# Designing a nanobody against a DUF2442 domain-containing protein

The target, a bacterial DUF2442 domain-containing protein: MLSINSAKYADKYNLQLTFNNGREGMVNLEDIVLKDKRKIFLKLKDISNFKNFKVDHSTVVWFNELDLAPEYLFYLAFKEDKNLQGQFKKWGYIA

The starting nanobody, numbered sequentially along its chain: QVQLQESGGGLVQAGGSLRLSCAASGRTLNIYAIGWFRQAPGKEREFVTAISRNGGRTNYADSVKGRFTISRDNAKNTAYLQMNSLKPEDTAVYYCAGDKVGLLGEPEDFDYWGQGTQVTVSS

This is the structural model for those sequences.
Amino acid sequence: MLSINSAKYADKYNLQLTFNNGREGMVNLEDIVLKDKRKIFLKLKDISNFKNFKVDHSTVVWFNELDLAPEYLFYLAFKEDKNLQGQFKKWGYIA
Amino acid sequence: QVQLQESGGGLVQAGGSLRLSCAASGRTLNIYAIGWFRQAPGKEREFVTAISRNGGRTNYADSVKGRFTISRDNAKNTAYLQMNSLKPEDTAVYYCAGDKVGLLGEPEDFDYWGQGTQVTVSS
């Protein structure tokens, strides 16, 4: 089961993540924060709120309320990796 | 794509209990947060509860806290809603939903939806 070992704020809406499979990657959350219409993401547009995350229950969490799936974060970090496209299709993140 | 099917709805007297099931097919449920929503006639669909993909975190609407319990069994590819101390105002069509982002707050919408199961609570 994929999980997040650590997360650090980088800049803007970027987090540097370490996954339990040994991979490390930068995740850009700008699109979901700025474009997703669900109300929890409106709070994250404020950078001070975006920085106020923690790793809890093996993933990144805001406000004890928004848990992002490690598979989603992994997809965002490695979505250009040619060897992972089959996995991303199986997860439903791409067609 | 994931396909979700609810079951376990029916007619029950106030104070009674029901257990709803949400079975997934097509893809495994274990990568989605799972939620339950409900819609009474003439009302907007409302959030009831959600559970994280590994079951470690849950969230409940205030109107159901202490009475409803969400759970999941990833080995059986199924999520459950145990509803106790049912009230007539719990009467609604209940929908199972899955979210691939992992949202657990009081969300307005999820990515994938079942067809719904009717719960009717008589006084």

All structures and effects on binding described here are inferred by computation rather than observed.

## 1. Arg53→Thr

The starting design is the first reference. Its Arg53, in CDR2, lies against target Met1, Pro70 and Glu71, forms a salt bridge with that glutamate, and hydrogen-bonds to the backbone of Leu2. With Arg53→Thr, the candidate is a weaker predicted binder. It cannot be placed reliably on the target, but threonine probably lacks the reach and charge these contacts require.

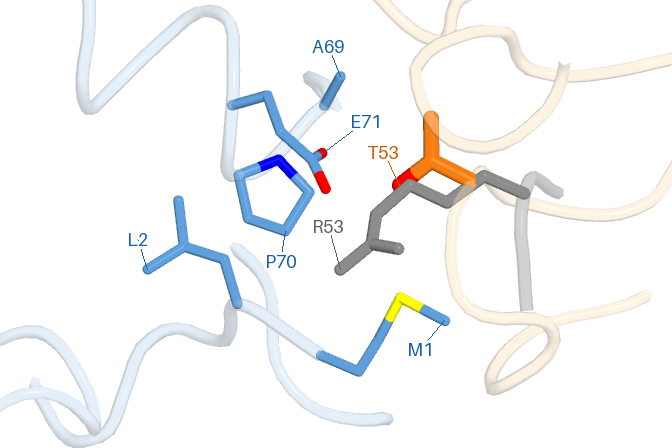
Arg53→Thr near target Met1, Leu2, Pro70 and Glu71, with the old side chain gray, the new one orange and target residues blue. Dashes in these pictures mark polar contacts in a single prediction; the text follows the consensus of the predictions, so the two can differ.

## 2. Ile31→Lys

Binder Ile31, in CDR1, rests against Glu71 and Trp91 of the target. Replacing it with lysine weakens the predicted affinity, and the position of the nanobody becomes uncertain. Although lysine could in principle pair with Glu71, the site seems to prefer a compact hydrocarbon.

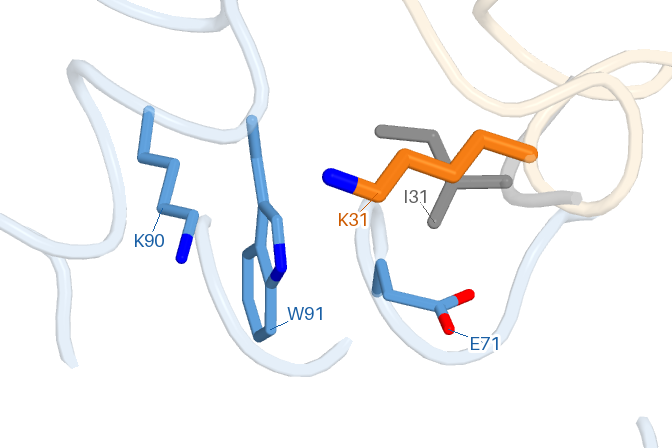
Ile31→Lys beside target Glu71, Lys90 and Trp91.

## 3. Ile31→Ser and Leu103→Thr

This candidate replaces both Ile31 and Leu103, a CDR3 residue in contact with target Arg38 and Leu66. Modeling suggests that the binder loses affinity, and no dependable complex emerges. Both new side chains are smaller and more polar, so lost hydrophobic packing is a plausible cause, though neither replacement can be singled out.

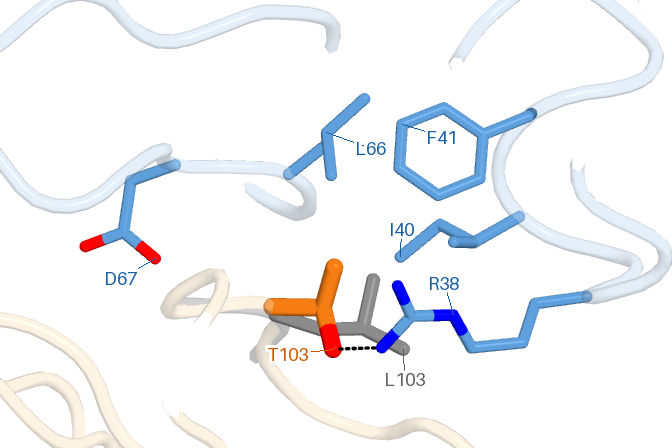
Leu103→Thr with target Arg38, Phe41, Leu66 and Asp67.

## 4. Glu108→Pro

Glu108, in CDR3, leans on target Lys39 and hydrogen-bonds to its backbone. Proline here appears detrimental to predicted binding. The binding geometry is left unresolved, but proline removes a negative charge near target Arg38 and Lys39 and restricts the loop's backbone, either of which could matter.

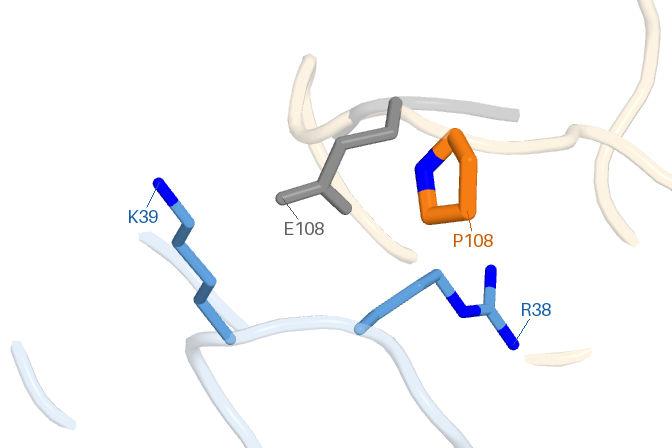
Glu108→Pro next to target Arg38 and Lys39.

## 5. Arg27→Trp

In CDR1, Arg27 hydrogen-bonds to the backbone of target Lys89 and Lys90, at the end of a helix, and touches Gly92. Introducing tryptophan is expected to leave binding about the same, so the reference is kept.

The new ring only grazes target Lys90. Elsewhere, binder Val101 gains contact with target Leu68, while binder Arg57 stops packing against target His57 and Asp67. The hydrogen bonds of Arg27 seem dispensable, although the other shifts could mask their loss.

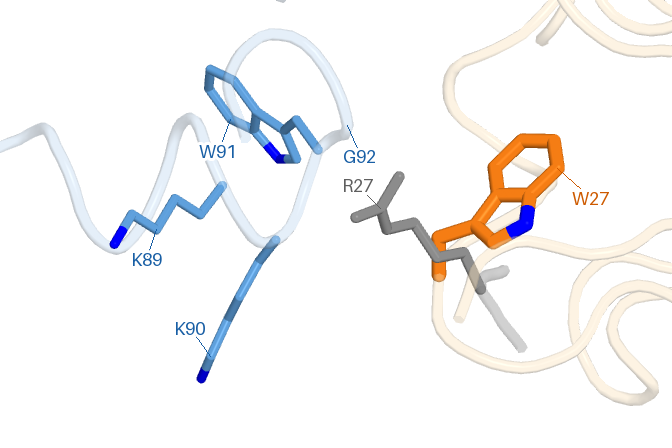
Arg27→Trp alongside target Lys89, Lys90 and Gly92.

## 6. Asn54→Phe

Asn54, in CDR2, contacts Met1 at the target's amino terminus. The Asn54→Phe variant is predicted to bind more weakly than the reference, and its placement is unreliable. An aromatic ring might seem a good partner for methionine, but it may be too bulky here or disturb the shape of the loop.

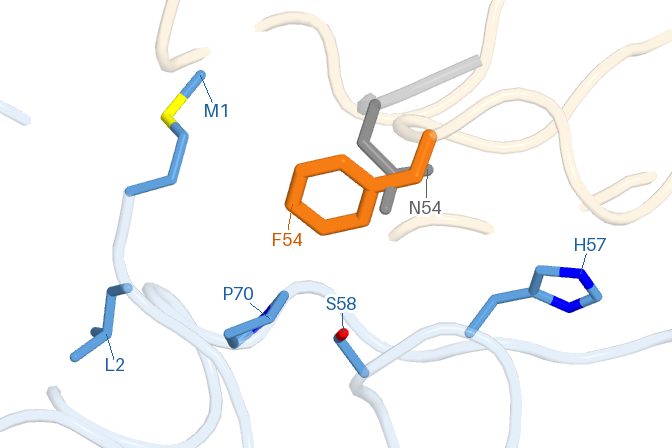
Asn54→Phe near target Met1, Leu2, His57 and Pro70.

## 7. Glu108→Asp

This replacement shortens the acidic side chain that contacts target Lys39 by one methylene group. It improves the predicted affinity, and the candidate becomes the reference.

Asp108 itself only brushes target Arg38 and Lys39. Meanwhile, binder Leu103 leaves target Arg38 and Leu66 to settle against Asp67, with which it forms a backbone-to-backbone hydrogen bond. The shorter residue may let CDR3 seat differently while, unlike proline, keeping a negative charge near the basic patch.

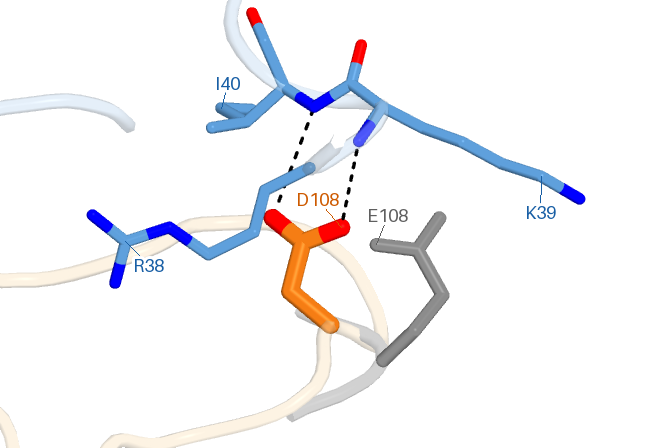
Glu108→Asp with target Arg38, Lys39 and Ile40.

## 8. Leu103→Phe

Binder Leu103, now resting on Asp67 in a target strand, is replaced by phenylalanine. Modeling suggests a large gain in affinity, and Phe103 joins Asp108 in the reference.

The residue keeps both its packing and its backbone hydrogen bond with Asp67. Further away, binder Ile31 reaches target Tyr93, binder Tyr32 hydrogen-bonds to the backbone of target Trp91, and binder Leu104 meets target Leu66. Polar links from binder Gly56, Arg57 and Lys100 to target His57, Asp56 and Gly92, respectively, are lost. The broad nonpolar ring may seat the whole nanobody better, since its own contacts do not explain the size of the gain.

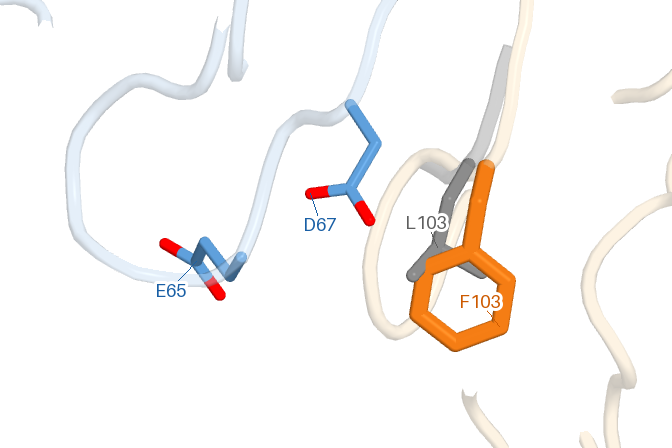
Leu103→Phe beside target Glu65 and Asp67.

## 9. Ile31→Phe

The same aromatic side chain is next placed at binder position 31, where isoleucine touches target Glu71, Trp91 and Tyr93. Ile31→Phe appears strongly detrimental to predicted binding.

The ring retains Glu71 and Trp91 but misses Tyr93, and neighboring binder Tyr32 loses its hydrogen bond to Trp91. Binder Arg57 and Lys100 recover their links to target Asp56 and Gly92, evidently without compensating. Together with the lysine result, this suggests that the site depends on isoleucine's shape as well as its hydrophobicity.

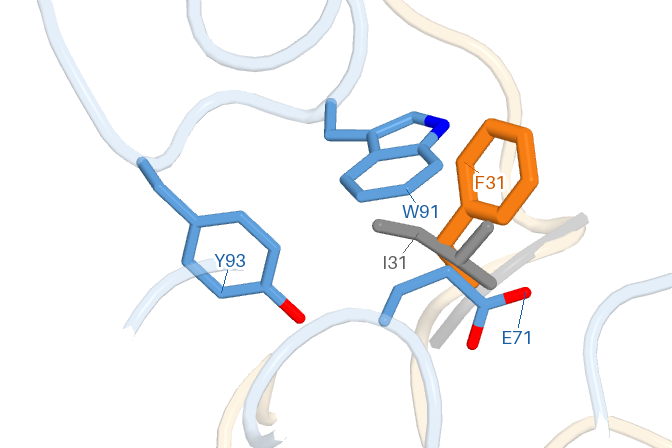
Ile31→Phe against target Glu71, Trp91 and Tyr93.

## 10. Phe103→Tyr

Tyrosine adds a hydroxyl group to the binder ring that lies on target Asp67. Introducing it is expected to lower binding sharply, and the model no longer settles on a trustworthy arrangement. The hydroxyl may lack room, or be shielded from water without finding a partner. Either would fit a position that accommodates nonpolar leucine and phenylalanine.

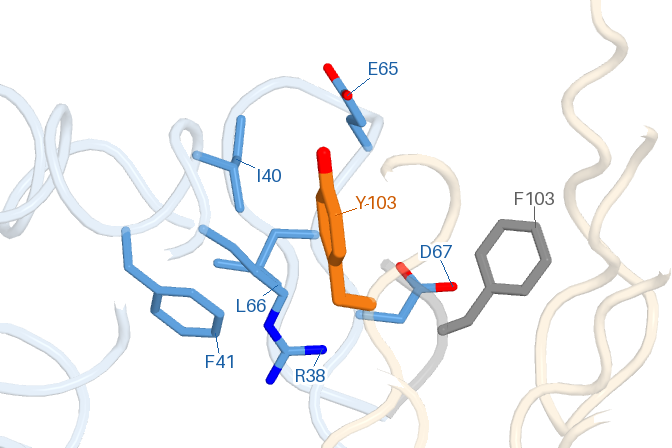
Phe103→Tyr with target Arg38, Phe41, Leu66 and Asp67.

## 11. Asp108→His

Binder Asp108 makes only glancing contact with target Arg38 and Lys39. With histidine in its place, the candidate is a much weaker predicted binder.

His108 lies against Arg38, and binder Asn54 gains a hydrogen bond to the backbone of target His57, while binder Lys100 stops packing against target Gly92. Closer contact at position 108 is therefore not enough. Histidine, like proline, gives up the negative charge, which probably complements the target's basic residues even without a salt bridge.

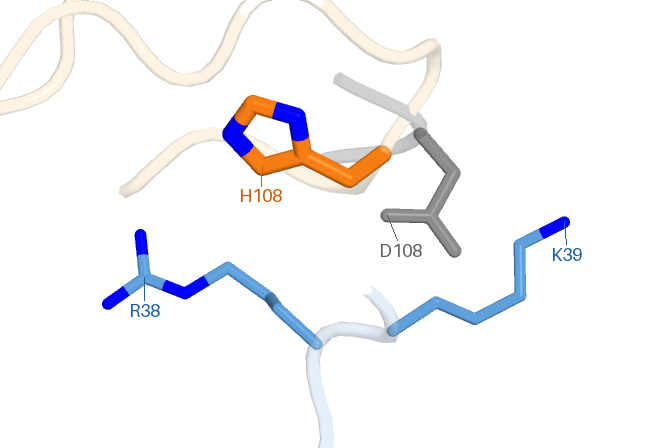
Asp108→His next to target Arg38 and Lys39.

## 12. Val101→Ile

Val101, in CDR3, nestles against Ile32 and Tyr72 of the target's helices, and its backbone pairs with that of target Ala69. Enlarging it to isoleucine greatly weakens the predicted affinity.

All of these contacts survive. However, binder Gly105 loses its backbone hydrogen bond with target Glu65, while the backbone of binder Asp109 gains one to target Arg38. The pocket may already be full with valine, so that the extra carbon displaces the loop.

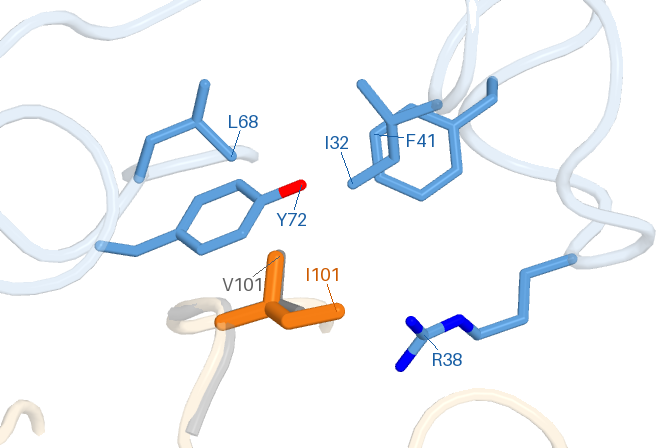
Val101→Ile among target Ile32, Phe41, Leu68 and Tyr72.

## 13. Arg53→Ile

Isoleucine replaces the binder arginine that spans target Met1, Leu2, Pro70 and Glu71. Modeling suggests that the binder loses much of its affinity, with no reliable docking position. Neither polar threonine nor nonpolar isoleucine substitutes for arginine, which points to its length and charged, hydrogen-bonding tip, although both substitutes also branch close to the backbone.

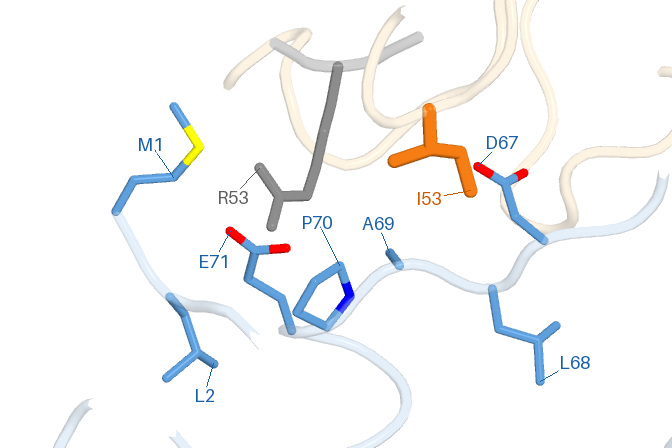
Arg53→Ile near target Met1, Leu2, Pro70 and Glu71.

## 14. Phe110→Gln

Binder Phe110, late in CDR3, only skims target Arg38. Its replacement by glutamine appears highly detrimental to predicted binding.

Gln110 makes no persistent contact with the target. Binder Phe103 loses both its packing and its hydrogen bond with target Asp67, and its backbone bonds to Arg38 instead. Contacts of binder Arg57 and Lys100 also shift. Phe110 probably supports the conformation of CDR3 from within the nanobody.

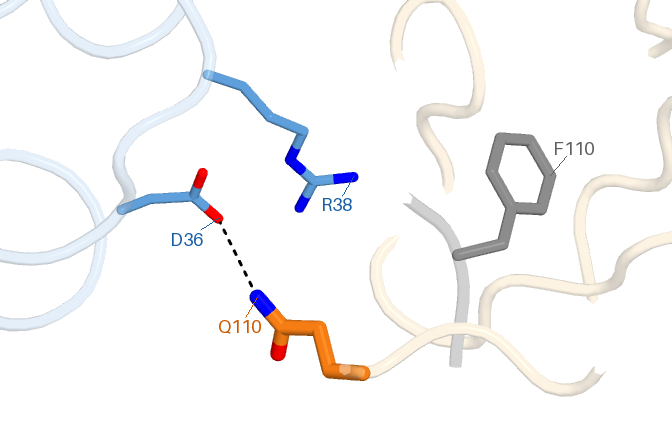
Phe110→Gln near target Asp36 and Arg38, with the old binder laid onto the new pose.

## 15. Arg57→Lys and Asp109→Phe

Binder Arg57, in CDR2, touches target His57, Asn64 and Asp67, hydrogen-bonding to the Asn64 backbone and forming a salt bridge with Asp67. Binder Asp109, in CDR3, rests on target Arg38. Introducing lysine and phenylalanine, respectively, is expected to lower binding greatly.

Lys57 keeps only the interactions with Asp67, and Phe109 still touches Arg38. Binder Leu104 gains contact with target Ile40, but binder Gly105 loses its backbone bond with target Glu65. The cost could come from lysine's narrower set of contacts, from removing an acid beside Arg38, or from both.

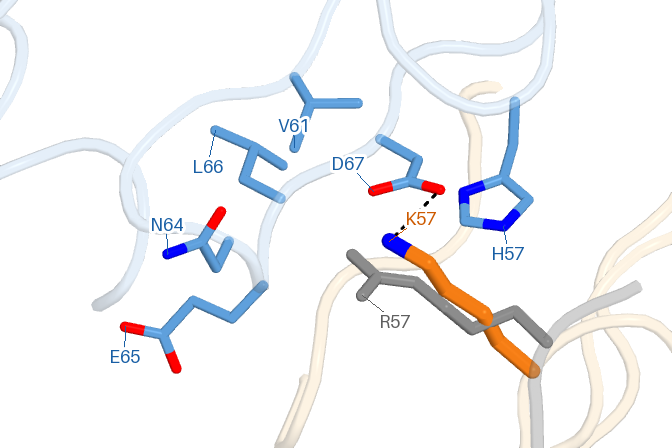
Arg57→Lys with target His57, Asn64 and Asp67.

## 16. Asp99→Glu and Leu104→Ile

Both replacements fall in CDR3, where Asp99 forms a salt bridge with target Arg38 and Leu104 contacts target Arg38, Phe41 and Leu66. The double variant is a stronger predicted binder and becomes the reference.

Glu99 preserves the salt bridge, while Ile104 exchanges leucine's partners for target Ile40. Binder Arg57 gains a hydrogen bond to target His57, and binder Lys100 trades packing on target Gly92 for a hydrogen bond to its backbone. Binder Glu106 comes close to the like-charged target Glu65, a possible cost. The pair may adjust the fit of the loop while conserving its chemistry, but their separate contributions are unknown.

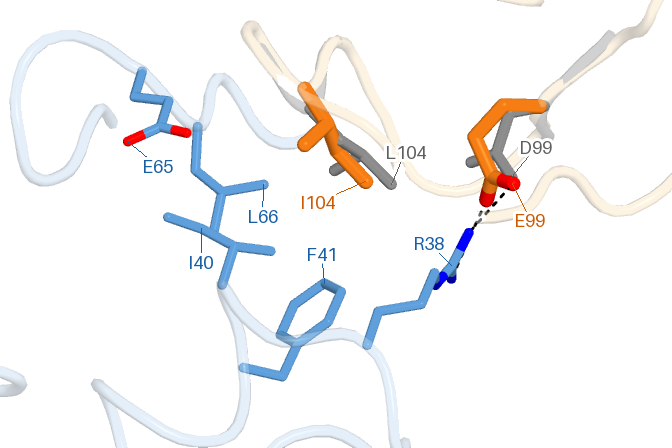
Leu104→Ile and Asp99→Glu with target Arg38, Ile40, Phe41 and Leu66.

## The final design

Candidate 16 is the best overall, carrying Asp99→Glu, Leu103→Phe, Leu104→Ile and Glu108→Asp. It is predicted to bind far better than the starting nanobody, and its interface is modeled with confidence.

Its sequence is: QVQLQESGGGLVQAGGSLRLSCAASGRTLNIYAIGWFRQAPGKEREFVTAISRNGGRTNYADSVKGRFTISRDNAKNTAYLQMNSLKPEDTAVYYCAGEKVGFIGEPDDFDYWGQGTQVTVSS

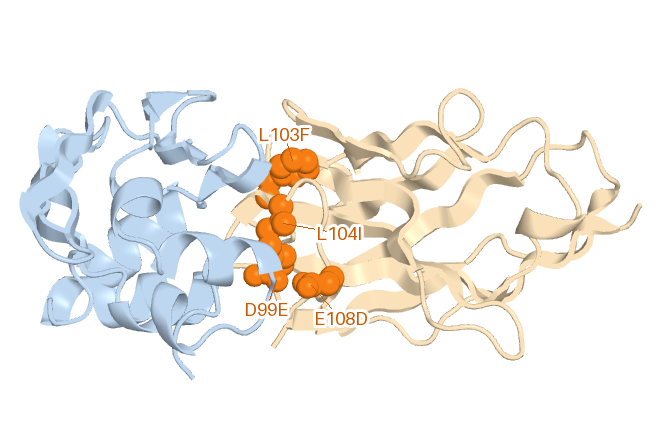
The final complex, with the target pale blue, the binder pale orange and side chains that differ from the start as orange spheres.

## What the target wants from a binder

The predictions favor a CDR3 that combines backbone hydrogen bonds to target Glu65, Asp67 and Ala69 with closely fitted nonpolar side chains. In the binder, this means valine at 101 against target Ile32 and Tyr72, phenylalanine at 103 over target Asp67, and phenylalanine at 110, probably as a support. Ile104 on target Ile40 is favored together with Glu99.

Around target Arg38 and Lys39, the predictions favor acidic residues: a salt-bridging carboxylate at binder position 99 and a short aspartate at 108. Binder Asp109 and Arg57 are worth retaining, although they were only replaced together.

In the other loops, the preferred binder residues are Arg53 for target Glu71 and the amino terminus, Asn54 beside target Met1, and Ile31 against target Trp91 and Tyr93. Position 27 appears more tolerant.

The predictions disfavor short, uncharged residues at binder position 53, lysine at 31, added bulk at 31, 54 or 101, a hydroxyl on the ring at 103, and loss of the acid at 108 or the ring at 110.